# An antibody Fv against beta-hydroxyacyl-ACP dehydratase

The target, beta-hydroxyacyl-ACP dehydratase from Spirochaetota: MSEAQNFRPVTSYIPHRAPMLLVDRIIEITREKITSELTIKEDNIFFDSGLLIEPGLIEHMAQTSALHAGYWYKDEDKDAPVGFIGLIRDLKIYALPAAGSVIFTRSELTQRVLNANLSCGKVFCKDRLLAQCEMRIFEIWERKT

The starting Fv: VH: QVQLQESGPGLVAPSQSLSITCTVSGFSLTSFGDNWVRQPPGKGLEWLGMIFVEDITFYNSALKSRLSISKDNSKSQVFLKMNSLHTDDTARYYCARSNSNAMDYWGQGTTLTVSS VL: DIVLTQSPASLSASVGETVTITCRASGNIHNGLAWYQQKQGKSPQLLVYSASELADGVPSRFSGSGSGTQYSLKINSLQPEDFGSYYCQHVHRFPWTFGGGTKLEIK

The site lies across strands bearing hydrophobic I27, V102, F104 and F124 among charged R25, E28, E37, R106, K122 and R128. A neighbouring loop presents K126 and D127. Binder residues are marked VH or VL, and unmarked residues belong to the target. Numbering is sequential along each chain.

All structures and changes in binding are computational predictions, unconfirmed by measurement. Each round mutates the running best, initially the starting Fv.

## CDR-H2 and CDR-L3 around F104

Round 1 combines VH F52→P, VH D55→P, VH F58→L and VH S100→K. VH F52 rests on F104, F124 and D127, VH D55 grazes R106, and VH F58 covers I27 and F104. VH S100 touches K126 and hydrogen-bonds to D127. Do these mutations favour binding or disfavour it?

Result: They are predicted to disfavour it strongly and are dropped. No reliable bound arrangement emerges. The prolines may distort CDR-H2, but no single mutation can be blamed.

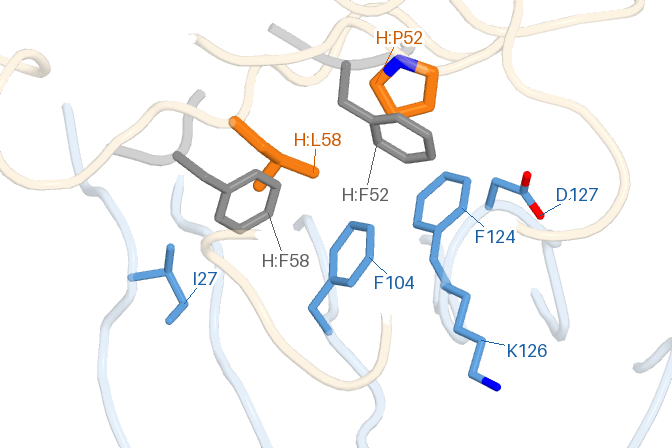
VH F52→P and VH F58→L (old side chains gray, new ones orange), with target I27, F104, F124, K126 and D127 in blue. Each close-up shows one of several predicted models, with close polar atoms joined by dashes; only those that persist from model to model count as bonds in the text.

Round 2 makes VL F94→H, where the phenylalanine touches F104 and forms a backbone hydrogen bond to R25. Does this make the Fv bind the target better?

Result: Yes, predicted binding goes up, giving a new running best. The histidine stays against F104, while the bond to R25 disappears. These contacts do not explain the gain.

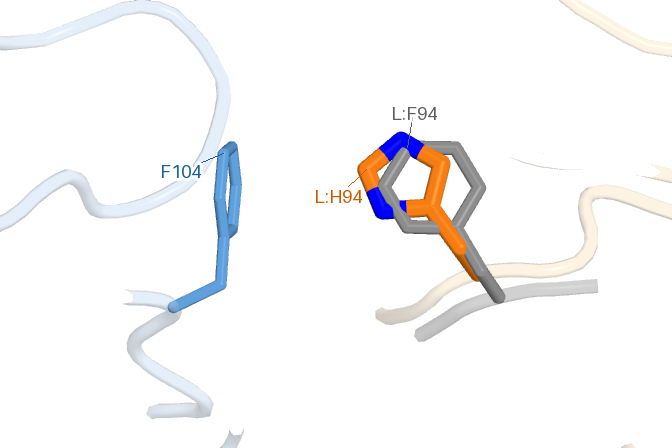
VL F94→H beside F104.

Round 3 combines VH V53→P, VH I56→V, VH F58→M and VL H92→Y. VH V53 touches F124, and VH I56 spans F104, R106 and F124. VH F58 covers I27 and F104, and VL H92 meets V102. Is the interaction likely to be reinforced?

Result: No, it is predicted to be badly undermined, and the running best stands. The variant has no dependable placement. Reshaping so many side chains over the hydrophobic strands at once may spoil their fit.

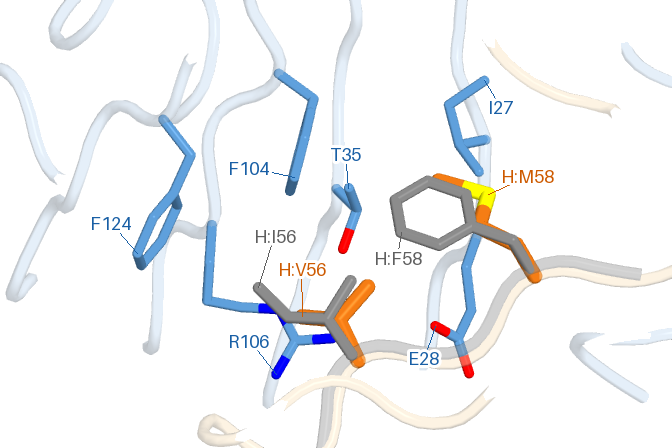
VH I56→V and VH F58→M, overlaid on the earlier pose near I27, F104, R106 and F124.

## The K126–D127 loop and its neighbours

Round 4 pairs VL G32→D with VL H92→Y. The glycine scarcely reaches K126, and the histidine lies against V102. Does the pair favour binding or disfavour it?

Result: It favours predicted binding, and both mutations are kept. VL D32 forms a salt bridge with K126. VL Y92 retains V102, reaches G100 and hydrogen-bonds to its backbone, although VL H94 leaves F104. A complementary charge and a longer aromatic side chain plausibly both help, but their shares cannot be separated.

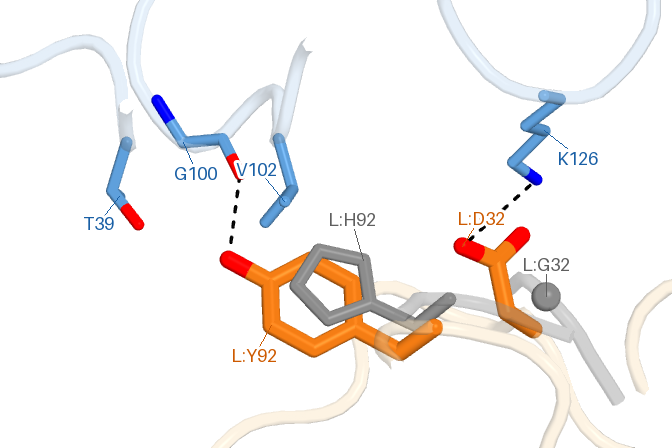
VL H92→Y and VL G32→D with T39, G100, V102 and K126.

Round 5 pairs VH F52→L with VH S100→D. The phenylalanine touches F104, F124 and D127, while the serine lies against K126 and D127. Does the Fv bind better?

Result: No, predicted binding stays about the same, and neither mutation is kept. VH L52 retains only F104, and VH E54 replaces VH V53 against F124. VH D100 hydrogen-bonds with the loop and forms a salt bridge with R128, but sits near the equally negative D127. Gains and losses may cancel.

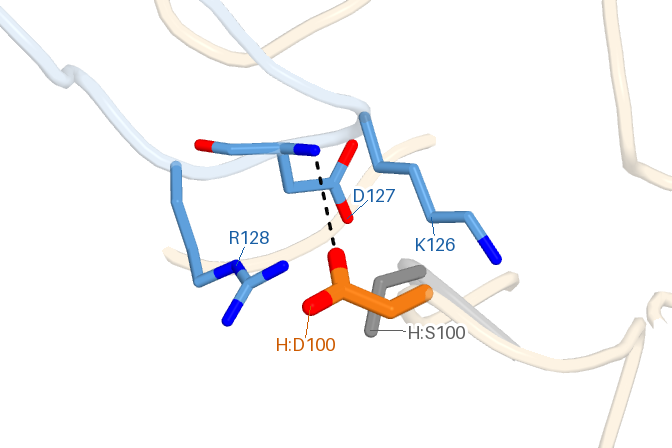
VH S100→D beside K126, D127 and R128.

Round 6 combines VH F58→G, VH S100→V, VL D32→S and VL V91→P. VH F58 covers I27 and F104, VH S100 touches K126 and D127, and VL D32 pairs with K126. VL V91 has no consistent contact. Is the interaction likely to be reinforced?

Result: No, predicted binding is far weaker, and the set is discarded. No trustworthy complex emerges. Removing both a hydrophobic ring and the charge partner of K126 is a plausible cause.

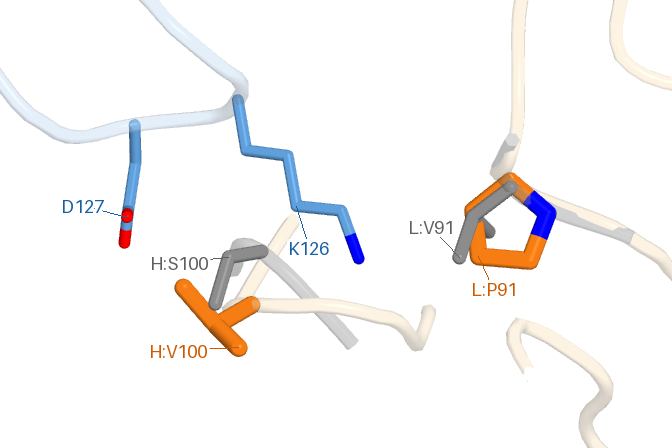
VH S100→V and VL V91→P, overlaid on the earlier pose near K126 and D127.

## VH 56 and VH 58 over the strands

Round 7 makes VH F58→Y, adding a hydroxyl to the ring that lies on I27 and F104. Does this favour binding or disfavour it?

Result: It strongly disfavours predicted binding and is not kept. With no credible pose to inspect, the reason is uncertain. The rigid ring may force its new hydroxyl into a spot with too little room or no hydrogen-bond partner.

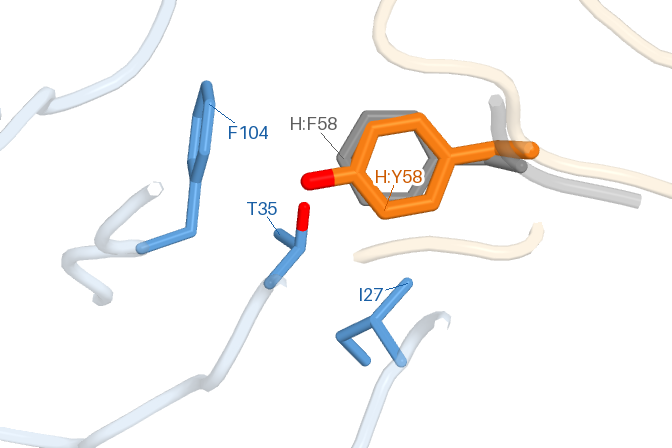
VH F58→Y with I27, T35 and F104.

Round 8 pairs VH I56→V with VH S100→D. The isoleucine spans F104, R106 and F124, and the serine touches K126 and D127. Does the Fv bind better?

Result: No, it is predicted to bind worse, so the running best stands. VH V56 no longer reaches F124, though VH F52 gains K126. VH D100 again sits near D127, this time without the R128 salt bridge. Looser packing in this pose or uncompensated repulsion could be responsible.

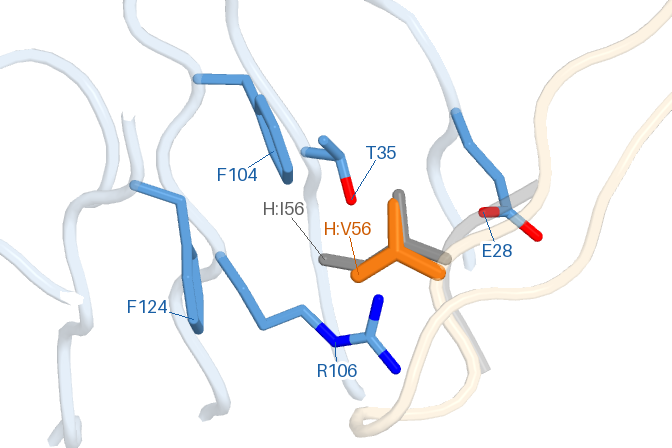
VH I56→V with E28, T35, F104, R106 and F124.

Round 9 pairs VH F58→M with VH N99→D. The ring covers I27 and F104, and the asparagine only brushes D127. Is the interaction likely to be reinforced?

Result: No, it is predicted to be undermined, and the pair is dropped. VH M58 keeps both hydrophobic partners, and VH D99 still brushes D127. However, VH F52 loses F124 and D127, and VH S100 loses its backbone hydrogen bond to D127. The added acid may repel D127, though its effect is not isolated.

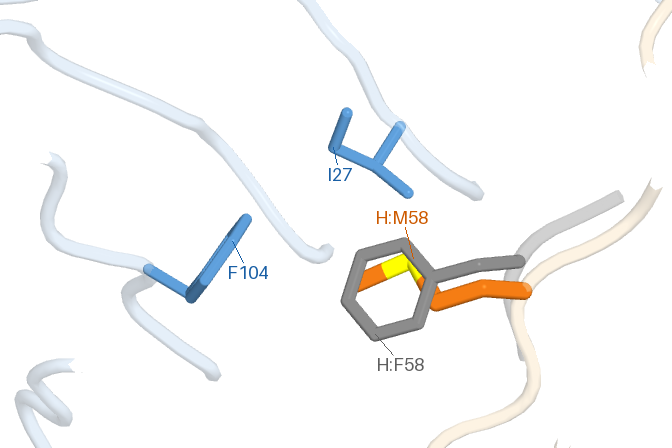
VH F58→M beside I27 and F104.

Round 10 combines VH F52→Y, VH D55→L, VH F58→E and VH N99→G. Between them, the two rings touch I27, F104, F124 and D127. VH D55 skims R106, and VH N99 skims D127. Does the set favour binding or disfavour it?

Result: It is predicted to disfavour it heavily and is discarded. The Fv finds no well-defined placement. A glutamate facing hydrophobic I27 and F104 is one likely liability.

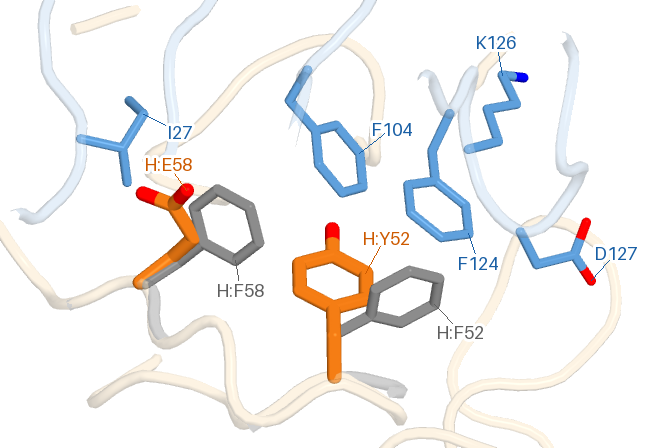
VH F52→Y and VH F58→E, overlaid on the earlier pose near I27, F104, F124 and D127.

Round 11 pairs VH I56→S with VL D32→Y. The isoleucine touches F104, R106 and F124, and the aspartate forms the K126 salt bridge. Does the Fv bind better?

Result: No, it is predicted to bind far worse, and neither mutation is kept. The new contacts cannot be read reliably. Serine offers little hydrophobic surface and tyrosine lacks the negative charge, so both attachment points may suffer.

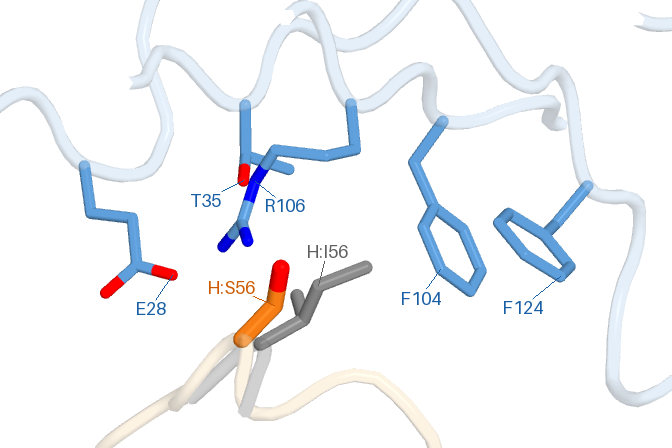
VH I56→S, overlaid on the earlier pose near F104, R106 and F124.

## The CDRs around F124 and D127

Round 12 pairs VH G33→S with VH F58→M. The glycine makes no lasting contact, while the ring lies on I27 and F104. Is the interaction likely to be reinforced?

Result: Yes, it is predicted to be reinforced, and this becomes the running best. The Fv shifts on the target. VH S33 hydrogen-bonds to D127, VH M50 also reaches D127, and VH M58 only grazes F104. VH E54 trades its bonds to R106 and K122 for contact with F124 and L129, while VH V53 leaves F124. The serine hydroxyl is an appealing explanation, since the same methionine accompanies a loss in round 9, but neither mutation is tested alone.

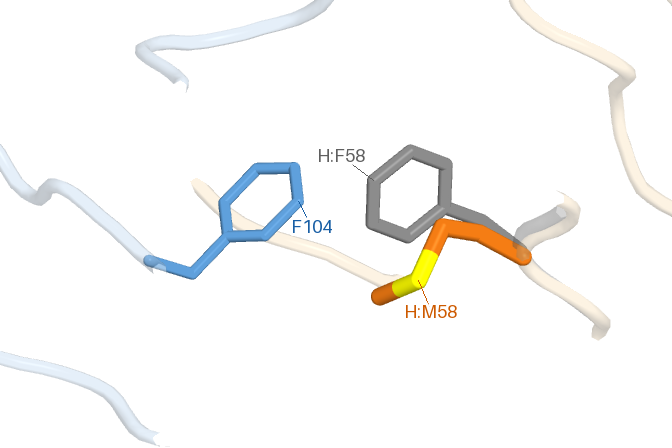
VH F58→M beside F104, with the old binder overlaid on the new pose.

Round 13 combines VH I56→L, VH T57→S, VH M58→V and VH S98→L. VH I56 now touches R106 and F124, VH T57 skims R106, VH M58 skims F104, and VH S98 hydrogen-bonds to D127. Does the set favour binding or disfavour it?

Result: Neither, it seems from the prediction, so the running best stands. VH L56 adds F104 and VH N101 gains K126, but VH S57 and VH V58 fall out of steady contact. VH L98 touches D127 without the hydrogen bond, VH E54 leaves K122, and VH S100 leaves R128. The new packing may just offset these losses.

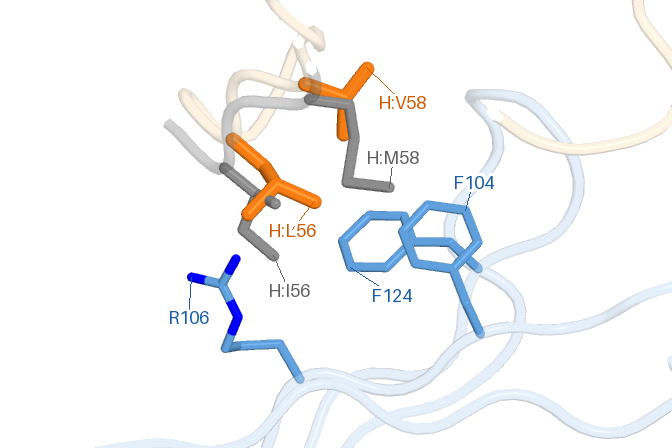
VH I56→L and VH M58→V with F104, R106 and F124.

Round 14 pairs VH S100→D with VL V91→I. In the current pose, the serine rests against R128 and the valine against K126. Does the Fv bind better?

Result: No, predicted binding stays about the same, and the pair is not kept. VL I91 retains K126. VH D100 gains a salt bridge with R128 and a backbone hydrogen bond to D127. The cost of stripping water from a carboxylate may absorb the benefit.

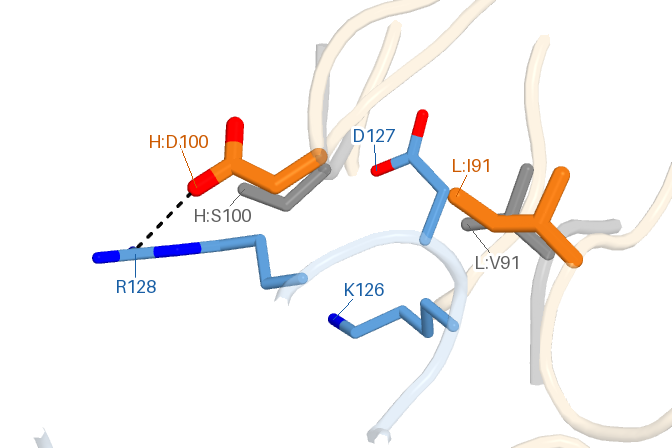
VH S100→D and VL V91→I with K126, D127 and R128.

Round 15 pairs VH F52→L with VL D32→T. The ring touches F104, F124 and D127, and the aspartate pairs with K126. Is the interaction likely to be reinforced?

Result: No, it is predicted to be severely undermined, with no convincing pose, and both mutations are dropped. VH L52 appears tolerated in round 5, so suspicion falls on removing the charge opposite K126.

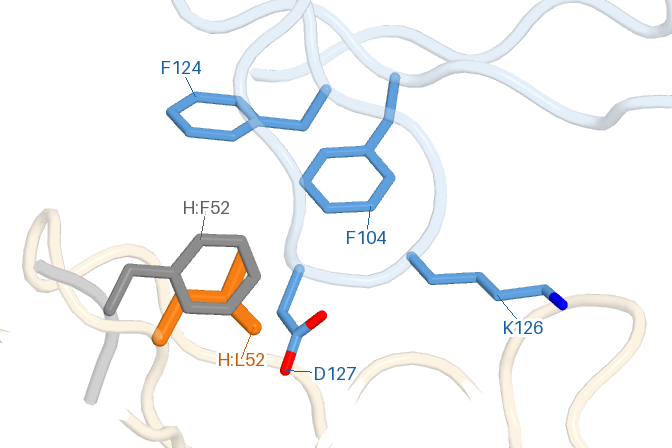
VH F52→L with F104, F124, K126 and D127.

Round 16 combines VH F52→L, VH I56→V, VL H30→N and VL V91→I. VH F52 touches F104, F124 and D127, and VH I56 meets R106 and F124. VL H30 lies against G100, and VL V91 against K126. Does the set favour binding or disfavour it?

Result: It favours predicted binding and becomes the running best. VH L52 gives up F104 but keeps F124 and D127. VH V56 and VL I91 retain their partners, while VL N30 only brushes G100. VH M58 now settles onto I27, T35 and F104. Smaller neighbours may let the methionine approach the strands, though no one mutation can be credited.

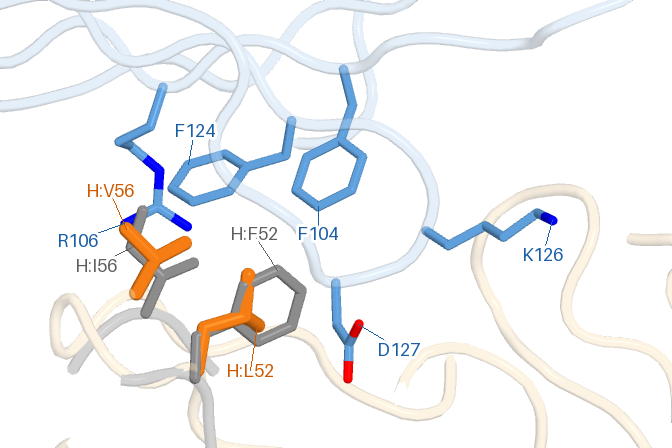
VH F52→L and VH I56→V with F104, R106, F124, K126 and D127.

## The interface as a whole

The round 16 design is the overall best and is predicted to bind far better than the start. It carries VH G33→S, VH F52→L, VH I56→V, VH F58→M, VL H30→N, VL G32→D, VL V91→I, VL H92→Y and VL F94→H.

Its sequence: VH: QVQLQESGPGLVAPSQSLSITCTVSGFSLTSFSDNWVRQPPGKGLEWLGMILVEDVTMYNSALKSRLSISKDNSKSQVFLKMNSLHTDDTARYYCARSNSNAMDYWGQGTTLTVSS VL: DIVLTQSPASLSASVGETVTITCRASGNINNDLAWYQQKQGKSPQLLVYSASELADGVPSRFSGSGSGTQYSLKINSLQPEDFGSYYCQHIYRHPWTFGGGTKLEIK

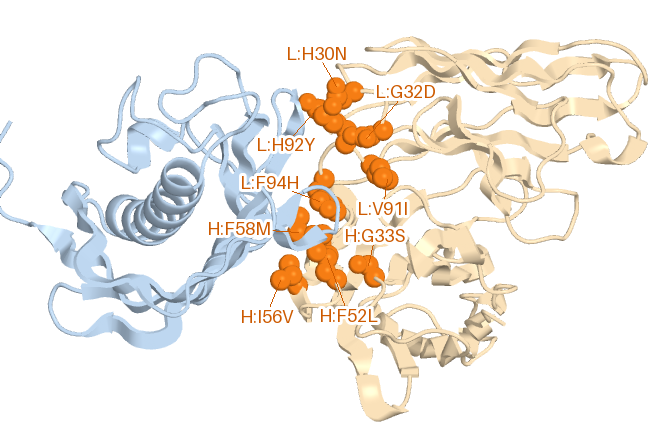
The final complex, with the target pale blue, the binder pale orange and side chains that differ from the start as orange spheres.

At the target's loop, the predictions favour an acid at VL 32 opposite K126 and small hydrogen-bond donors at VH 33 and VH 98 beside D127. VL I91, VL H94 and VL W96 help enclose this loop.

Over the strands, they favour medium-sized hydrophobic side chains at VH 52, VH 56 and VH 58, chosen together to cover I27, F104 and F124. Nearby, VL Y92 reaches G100 and V102, while VL R93 pairs with E37 and VH K64 with E28.

They argue against tyrosine at VH 58, at least in the earlier pose, and no variant with aspartate at VH 100 comes out ahead. Every variant that replaces VL D32, introduces a CDR proline, or puts serine at VH 56 or glycine or glutamate at VH 58 is predicted to bind far worse. Each of those changes comes with other mutations, but the predictions favour avoiding them.